Interviewer: The target is an HTH cro/C1-type domain-containing protein from Christensenella.

Target sequence: MVMKKFKLLRLKMYDQDITQEDIAQHIANVLNNTCSISHISDLFNGRSSWRMDEAYAVLDLLKVPHSELHKYFPKDGERSCFVQI

Starting minibinder: SDDEEAVKAKMQNLYNRAVGYVNKGISDKKLKKRLLMLADALKIIRDVPDAPKIAKKFIKKLKKLLKKNKNDKDAQKVIKKLIKLWKEELKILQ

This is the structural model for those sequences.
């Protein structure tokens, strides 16, 4: 079973009613380019890597300071997001 | 451990019930999508820092949605059930 990646990012989106479709539209608008929902799906499932400009655009949409990039976009997706006992 | 598998099974059950209520009871596409995101959160919130605080925020969000949809009997029934499921989730997280 594949664990979901970017759990904190996903929860932040759910809190603000922001969908992956909204993310794709925002990235397309800000970066003056196309951004398909399949590209966003690849990013959220770790099949492709986030570019820094894409990640900053997402943080802008979520009203998160860029200084918190590592919290929402950890290296390799989700290494630090599980609770250990 | 058996305790961890029991907790995982309880949270999976809460998620499955939440998805079922939303899919059966909500026809409005926008509201359904919002509620399914909150159902998905039941499954993934266990593994994040500050999970109880985040769960309390989602309970508040559901209560606001309840007020916003006071004239929609189907939405009222589903959202009330989701609030109960989230309160069960919060107990597991604390």
């Amino acid at each position: 079973m594949v664990m979901k990646k970017f759990k904190l990012l996903r929860l932040k989106m759910y809190d603000q009613d922001i969908t992956q479709e909204d993310i794709a539209q925002h990235i397309a608008n800000v970066l003056n380019n196309t951004c398909s929902i399949s590209h966003i799906s690849d990013l959220f499932n770790g099949r492709s890597s986030w570019r820094m400009d894409e990640a900053y655009a997402v943080l802008d949409l979520l009203k998160v300071p860029h200084s918190e990039l590592h919290k929402y976009f950890p290296k390799d997706g989700e290494r630090s997001c599980f609770v250990q006992i | 451990s058996d305790d961890e598998e029991a907790v995982k099974a309880k949270m999976q059950n809460l998620y499955n019930r939440a998805v079922g209520y939303v899919n059966k009871g909500i026809s409005d596409k926008k509201l359904k999508k919002r509620l399914l995101m909150l159902a998905d959160a039941l499954k993934i919130i266990r593994d994040v820092p500050d999970a109880p605080k985040i769960a309390k925020k989602f309970i508040k969000k559901l209560k606001k949605l309840l007020k916003k949809n006071k004239n929609d009997k189907d939405a009222q029934k589903v959202i009330k059930k989701l609030i109960k499921l989230w309160k069960e989730e919060l107990k597991i997280l604390q």

Designer: Every structure and binding effect discussed here is computed, not measured.

Interviewer: The first round is R34Q/K57Y. Binder R34 and K57 form salt bridges with target D17 and D15, respectively. What happens?

Designer: Predicted binding is greatly reduced. Q34 and Y57 still hydrogen-bond to those aspartates, which suggests that neutral partners cannot replace positive charge at this acidic patch.

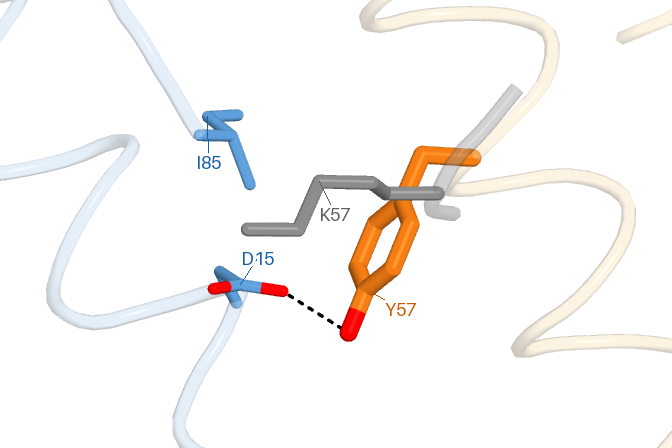
K57Y near target D15 and I85, with the old side chain gray, the new one orange and target residues blue. In every panel, a dashed line is a polar contact in that particular model; the text goes by what most predictions agree on, which may be fewer bonds.

Interviewer: What about R34E/R46A/K57S/F58M? Besides the same salt bridges, this involves binder F58, which rests on target L11, Y14 and D15, and binder R46, which has no regular partner.

Designer: The calculation strongly disfavors it. The binder shifts, E34 turns to target Y14, S57 hydrogen-bonds to target D15, and M58 misses target L11. Lost charge pairing and thinner packing may both contribute.

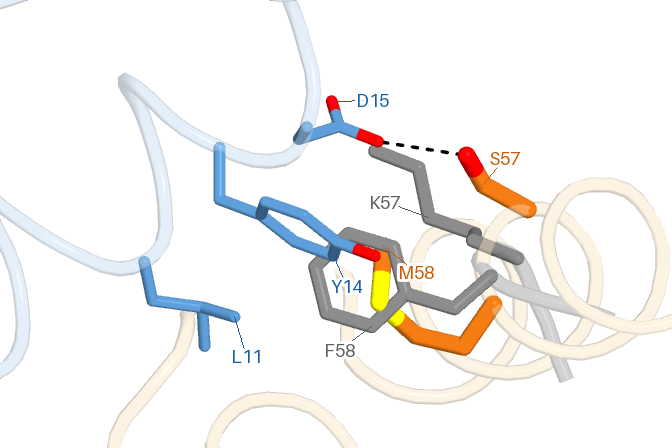
F58M/K57S with target L11, Y14 and D15.

Interviewer: In M37R/I54F, the methionine lies against target Y14, D17 and T19, while the isoleucine grazes target L8. How does that fare?

Designer: Predicted binding is essentially unchanged, so the starting design remains the incumbent. F54 reaches target L8, L11 and K12, but R37 keeps only target Y14. A gain and a loss may cancel.

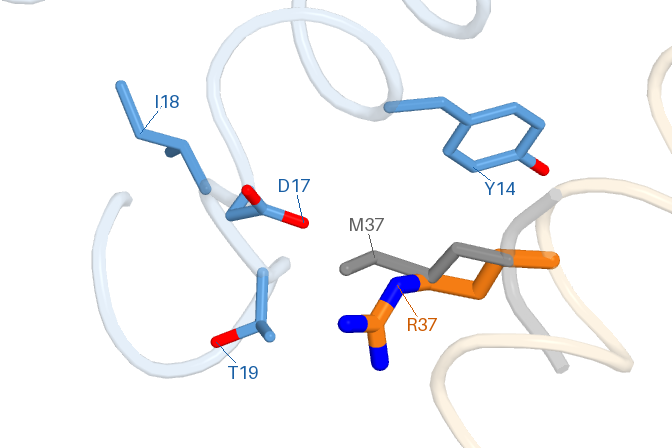
M37R with target Y14, D17, I18 and T19.

Interviewer: Next is E4K/D40V/D47N/K61A. Binder D40, D47 and K61 pair with target K4, K7 and D17, respectively; binder E4 has no lasting contact.

Designer: This is predicted to be very damaging, and no reliable complex emerges. Removing those salt bridges together is a plausible cause.

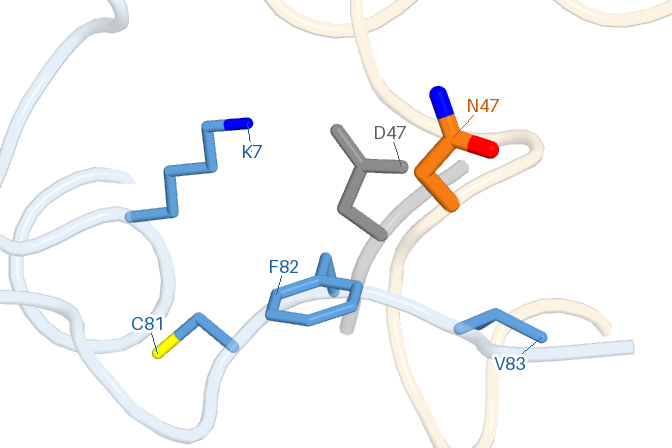
D47N, laid onto the incumbent's pose, with target K7, C81, F82 and V83.

Interviewer: And M37R/V48H/K81M/I92A? Binder M37 covers target Y14, D17 and T19, V48 meets target K7 and L11, and the other two sit in helix 4 without steady contacts.

Designer: Predicted binding is reduced. R37 again holds only target Y14, while H48 lies on target L8 and L11. Histidine may suit that nonpolar surface poorly, though its effect isn't isolated.

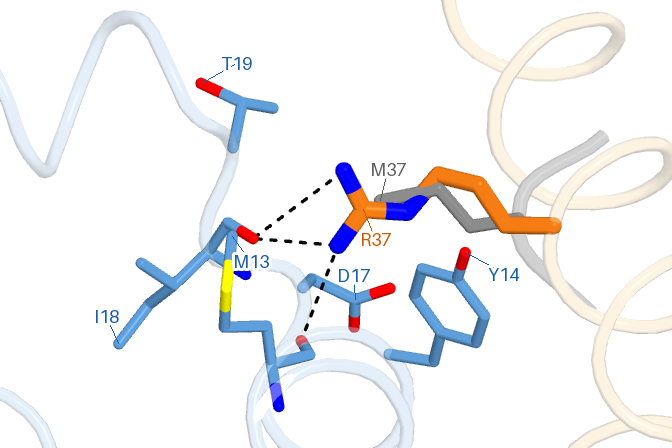
M37R with target M13, Y14, D17, I18 and T19.

Interviewer: M37R/I44W/L85I replaces that methionine again. Binder I44, in helix 2, touches target K7, R10 and L11; binder L85 has no regular partner.

Designer: The set is predicted to be advantageous and becomes the incumbent. W44 spreads across target K4, K7, R10, L11 and Y14. R37 touches target Y14 and T19 and hydrogen-bonds to the backbone of target I18. The broad indole ring probably covers more nonpolar surface, including the stems of lysine and arginine, but the credit belongs to the combination.

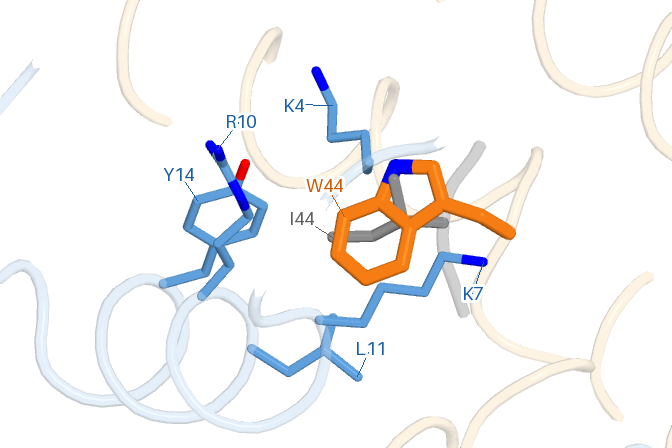
I44W with target K4, K7, R10, L11 and Y14.

Interviewer: From there, R37Y/A41G/I45W? Binder R37 has that backbone bond, A41 sits against target Y14, and I45 against target L11.

Designer: Predicted binding is sharply reduced, and the binder's placement becomes uncertain. Glycine may loosen helix 2, and the new rings may not fit.

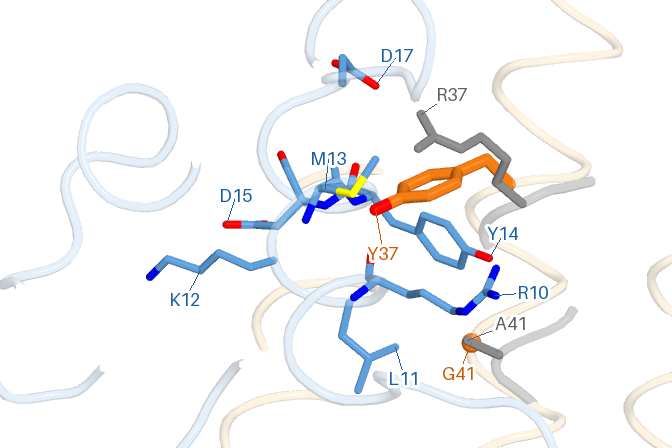
R37Y/A41G, laid onto the incumbent's pose, with target L11, Y14, D17 and neighbors.

Interviewer: Then K33H/D40E/V48A/I54F. Binder K33 now lacks a steady contact, D40 bonds to target K4 and Y14, V48 touches target K7, L8 and L11, and I54 meets target L11.

Designer: Predicted binding is improved, and all four changes carry forward. F54, in helix 3, spans target L8, L11, K12 and D15. A48 keeps target K7, E40 leans on target Y14, and H33 only skims the target. Binder R37 also gains a salt bridge to target D17, and the binder's loop adds contacts through R46 and P49. Since I54F appeared earlier without a net gain, the smaller residue at 48 may help accommodate its ring.

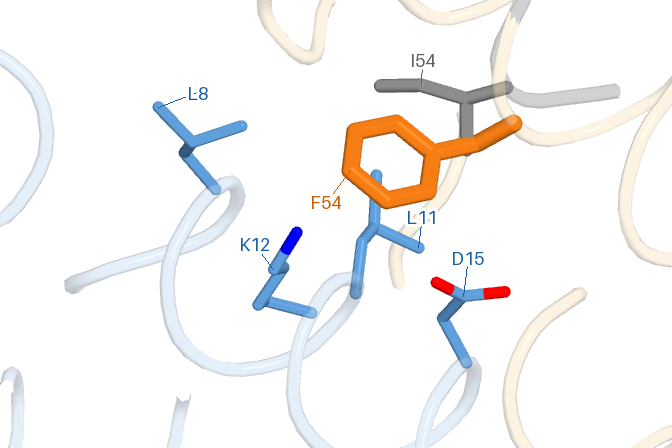
I54F with target L8, L11, K12 and D15.

Interviewer: What of R37Q/P49T/K61D? Binder R37 pairs with target D17, P49 rests on target L8, and K61 now pairs with target D15.

Designer: It is heavily disfavored, with no dependable binding arrangement. Removing positive charges and placing an acid beside the target's aspartates probably turns attraction into repulsion.

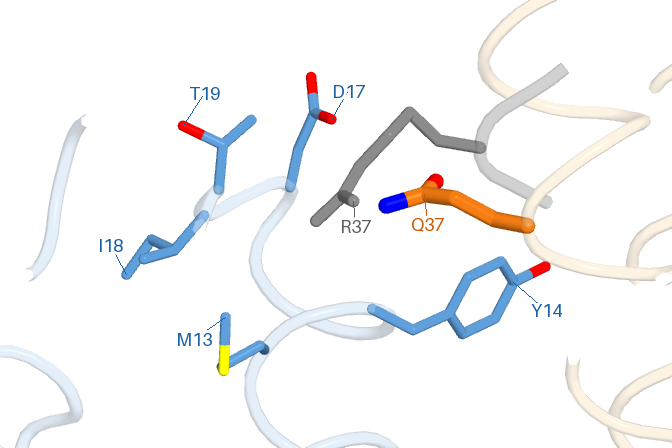
R37Q with target M13, Y14, D17, I18 and T19.

Interviewer: And R37F/E40L? Both old residues touch target Y14, and the arginine also bonds to target D17 and I18.

Designer: The pair is predicted to be severely damaging. The pose is unresolved, but neither new side chain can hydrogen-bond, so nonpolar contact alone seems insufficient here.

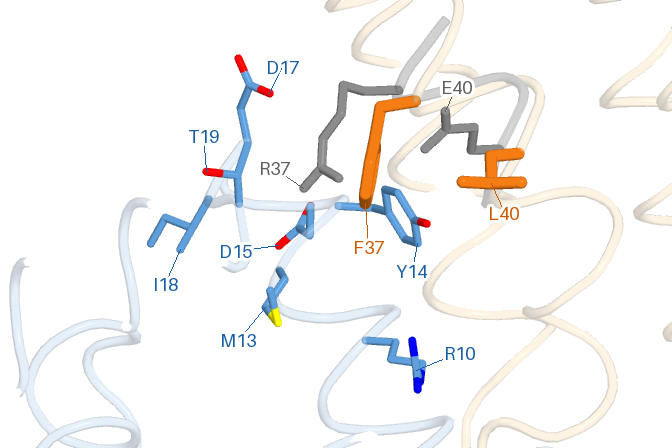
R37F/E40L, laid onto the incumbent's pose, with target Y14, D17, I18 and neighbors.

Interviewer: K8E/M11L moves to helix 1, where binder K8 brushes target M1 and binder M11 has no consistent contact.

Designer: It is predicted to be tolerated, without a gain, so the incumbent stays. E8 forms a salt bridge with target K4, perhaps too exposed to water to add much.

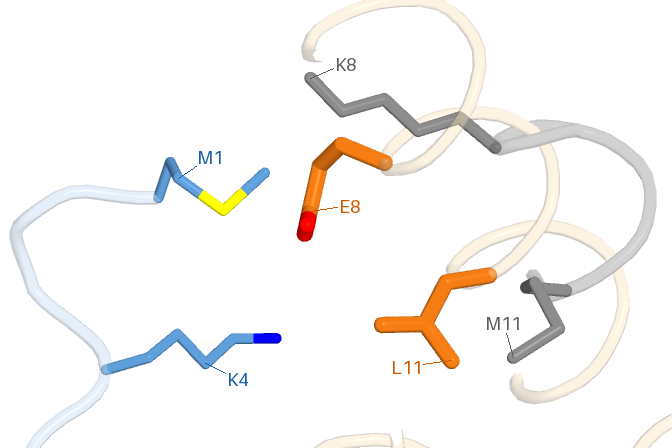
K8E/M11L with target M1 and K4.

Interviewer: How about D47E/A48E in the loop? Binder D47 grazes target K7, and A48 sits against that same lysine.

Designer: Predicted binding is greatly reduced, even though E47 makes a salt bridge with target K7. E48 lands on target L8 and L11, and binder P49 loses target L8. Pressing a charge against leucines is the likely cost.

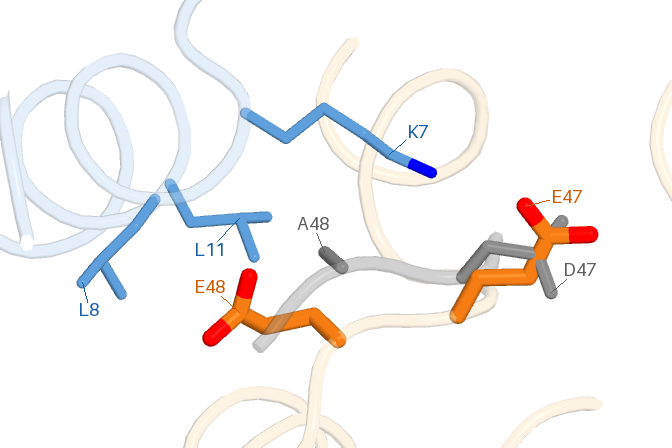
A48E/D47E with target K7, L8 and L11.

Interviewer: Next, R37S/A41L/D47L/A48S. Binder R37 and A41 both touch target Y14, while the loop pair lies by target K7.

Designer: The calculation strongly disfavors this round and cannot place the binder reliably. Serine lacks arginine's reach, and leucine at 41 may crowd the tyrosine.

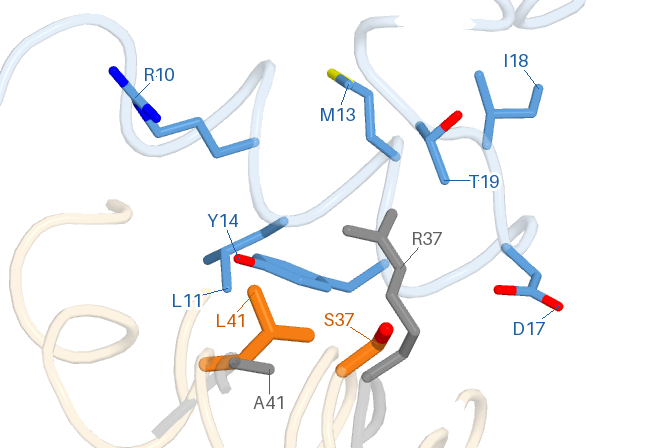
R37S/A41L, laid onto the incumbent's pose, with target L11, Y14, D17 and neighbors.

Interviewer: And K8E/Y21R? Binder K8 brushes target M1, and binder Y21, also in helix 1, has no regular target partner.

Designer: This pair is favored and becomes the incumbent. E8 lies against target K4, binder E5 reaches target M1, E40 hydrogen-bonds to target Y14, and W44 regains target L11. Yet R21 makes no steady contact, and K8E/M11L produced similar contacts without a benefit, so the interface doesn't explain the gain.

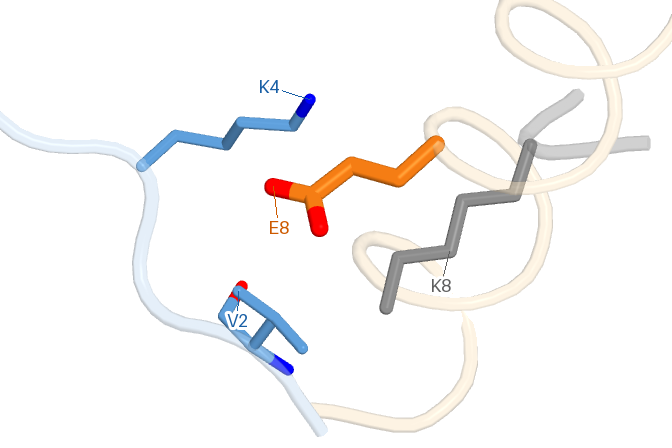
K8E with target V2 and K4, the old binder laid onto the new pose.

Interviewer: Now H33R/A41L/A48H/F54Y. Binder H33 skims target D17, the alanines meet target Y14 and K7, and F54 covers target L8, L11, K12 and D15.

Designer: It is predicted to be highly damaging, leaving no trustworthy pose. Enlarging both alanines may hold the surfaces apart, and the added hydroxyl could be awkward near the target's leucines.

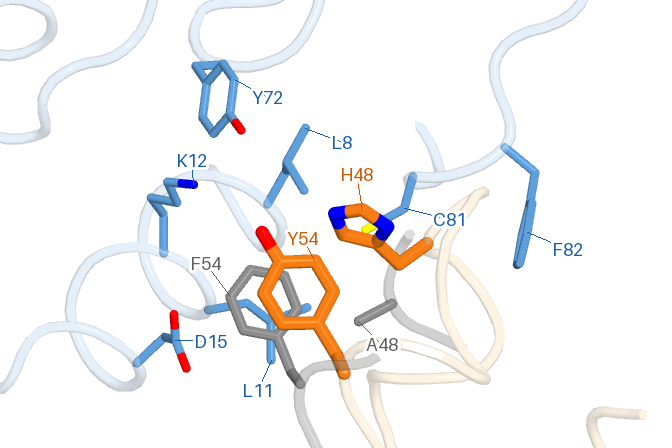
F54Y/A48H with target L8, L11, K12, D15 and neighbors.

Interviewer: What about R37K/E40R/R46A/A48L? Binder R37 bonds to target D17 and I18, E40 to target Y14, and the backbone of R46 to target K7, which A48 also touches.

Designer: Predicted binding is much reduced, with no clear docking. Keeping a positive charge at 37 doesn't rescue this set. Arginine at 40 might be repelled by the target's basic residues, and leucine might crowd the loop.

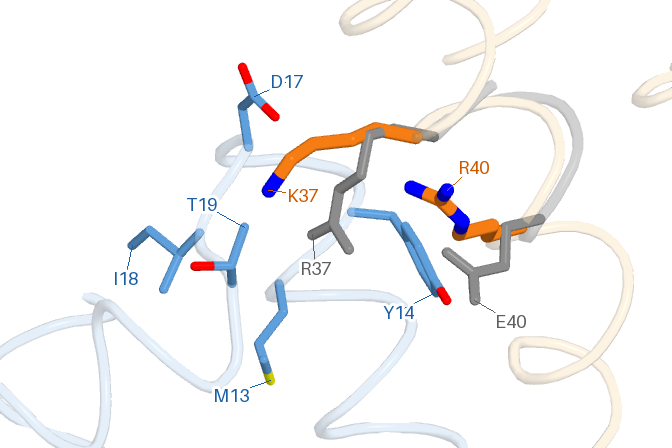
R37K/E40R, laid onto the incumbent's pose, with target M13, Y14, D17, I18 and T19.

Interviewer: Then E8D/R37L/P49I? Binder E8 touches target K4, R37 bonds to target D17 and I18, and P49 rests on target L8.

Designer: It is disfavored by a wide margin. L37 lies on target Y14, D17 and T19 without the polar bonds, D8 loses its contact, and I49 keeps target L8. Binder W44 also slips off target K4 and L11. Losing the arginine's anchoring probably contributes.

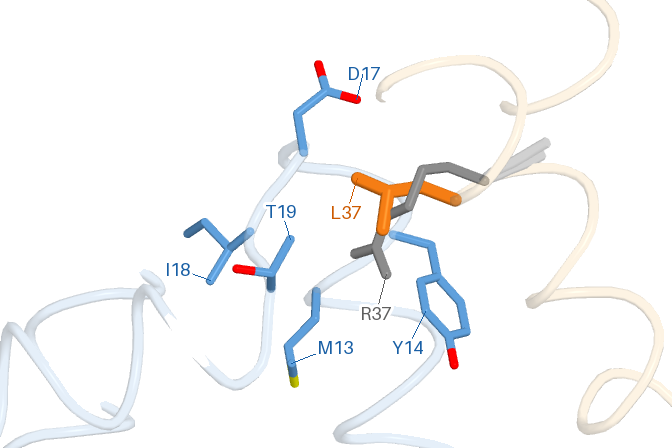
R37L with target M13, Y14, D17, I18 and T19.

Interviewer: How does A41Q/D50Y do? Binder A41 abuts target Y14, and D50 forms a salt bridge with target K71.

Designer: Predicted binding is steeply reduced, and no convincing complex forms. Crowding at the target's tyrosine, the missing salt bridge, or both could be responsible.

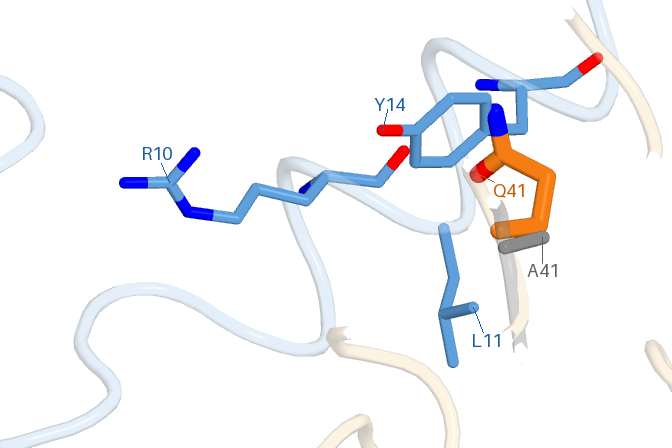
A41Q, laid onto the incumbent's pose, with target R10, L11 and Y14.

Interviewer: And E40R/A48V/F54L/F58N? Binder E40 bonds to target Y14, A48 meets target K7, and both phenylalanines lie across target L11 and D15.

Designer: These changes are predicted to be very damaging, and the pose is again uncertain. Removing both rings probably strips much of the nonpolar contact from helix 3.

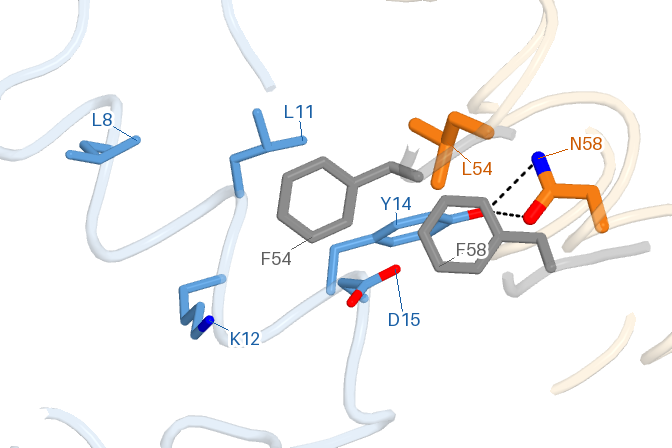
F54L/F58N with target L8, L11, K12, Y14 and D15.

Interviewer: Which design comes out best overall?

Designer: The incumbent carrying K8E/Y21R/K33H/M37R/D40E/I44W/V48A/I54F/L85I. Its predicted binding is greatly improved over the start, and its interface is modelled with confidence.

Final sequence: SDDEEAVEAKMQNLYNRAVGRVNKGISDKKLKHRLLRLAEALKWIRDAPDAPKFAKKFIKKLKKLLKKNKNDKDAQKVIKKLIKIWKEELKILQ

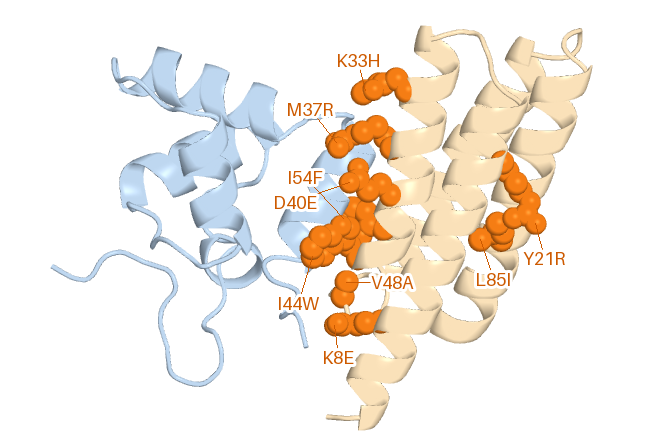
The whole final complex, with the target pale blue, the binder pale orange and side chains that differ from the start as orange spheres.

Interviewer: So what does this target want from a binder?

Designer: The predictions favor nonpolar cover over target L8, L11 and Y14, supplied by the binder's aromatic W44, F54 and F58, with I45 and P49 alongside. They also favor small residues at binder positions 41 and 48. Every set that replaces alanine at either is disfavored, though always with other changes present.

Around that core, they favor complementary polar groups: binder R37 reaching target D17 and the I18 backbone, binder K57 and K61 beside target D15, binder E40 hydrogen-bonding to target Y14, and binder D50 facing target K71. Context matters, since arginine at 37 accompanies a gain only in the set where it makes that backbone bond.

The calculations argue against removing positive charge near the target's aspartates, putting an acid against its leucines, crowding its Y14, or giving up the aromatic rings of binder helix 3. Because the changes come in groups, each of these preferences remains an inference.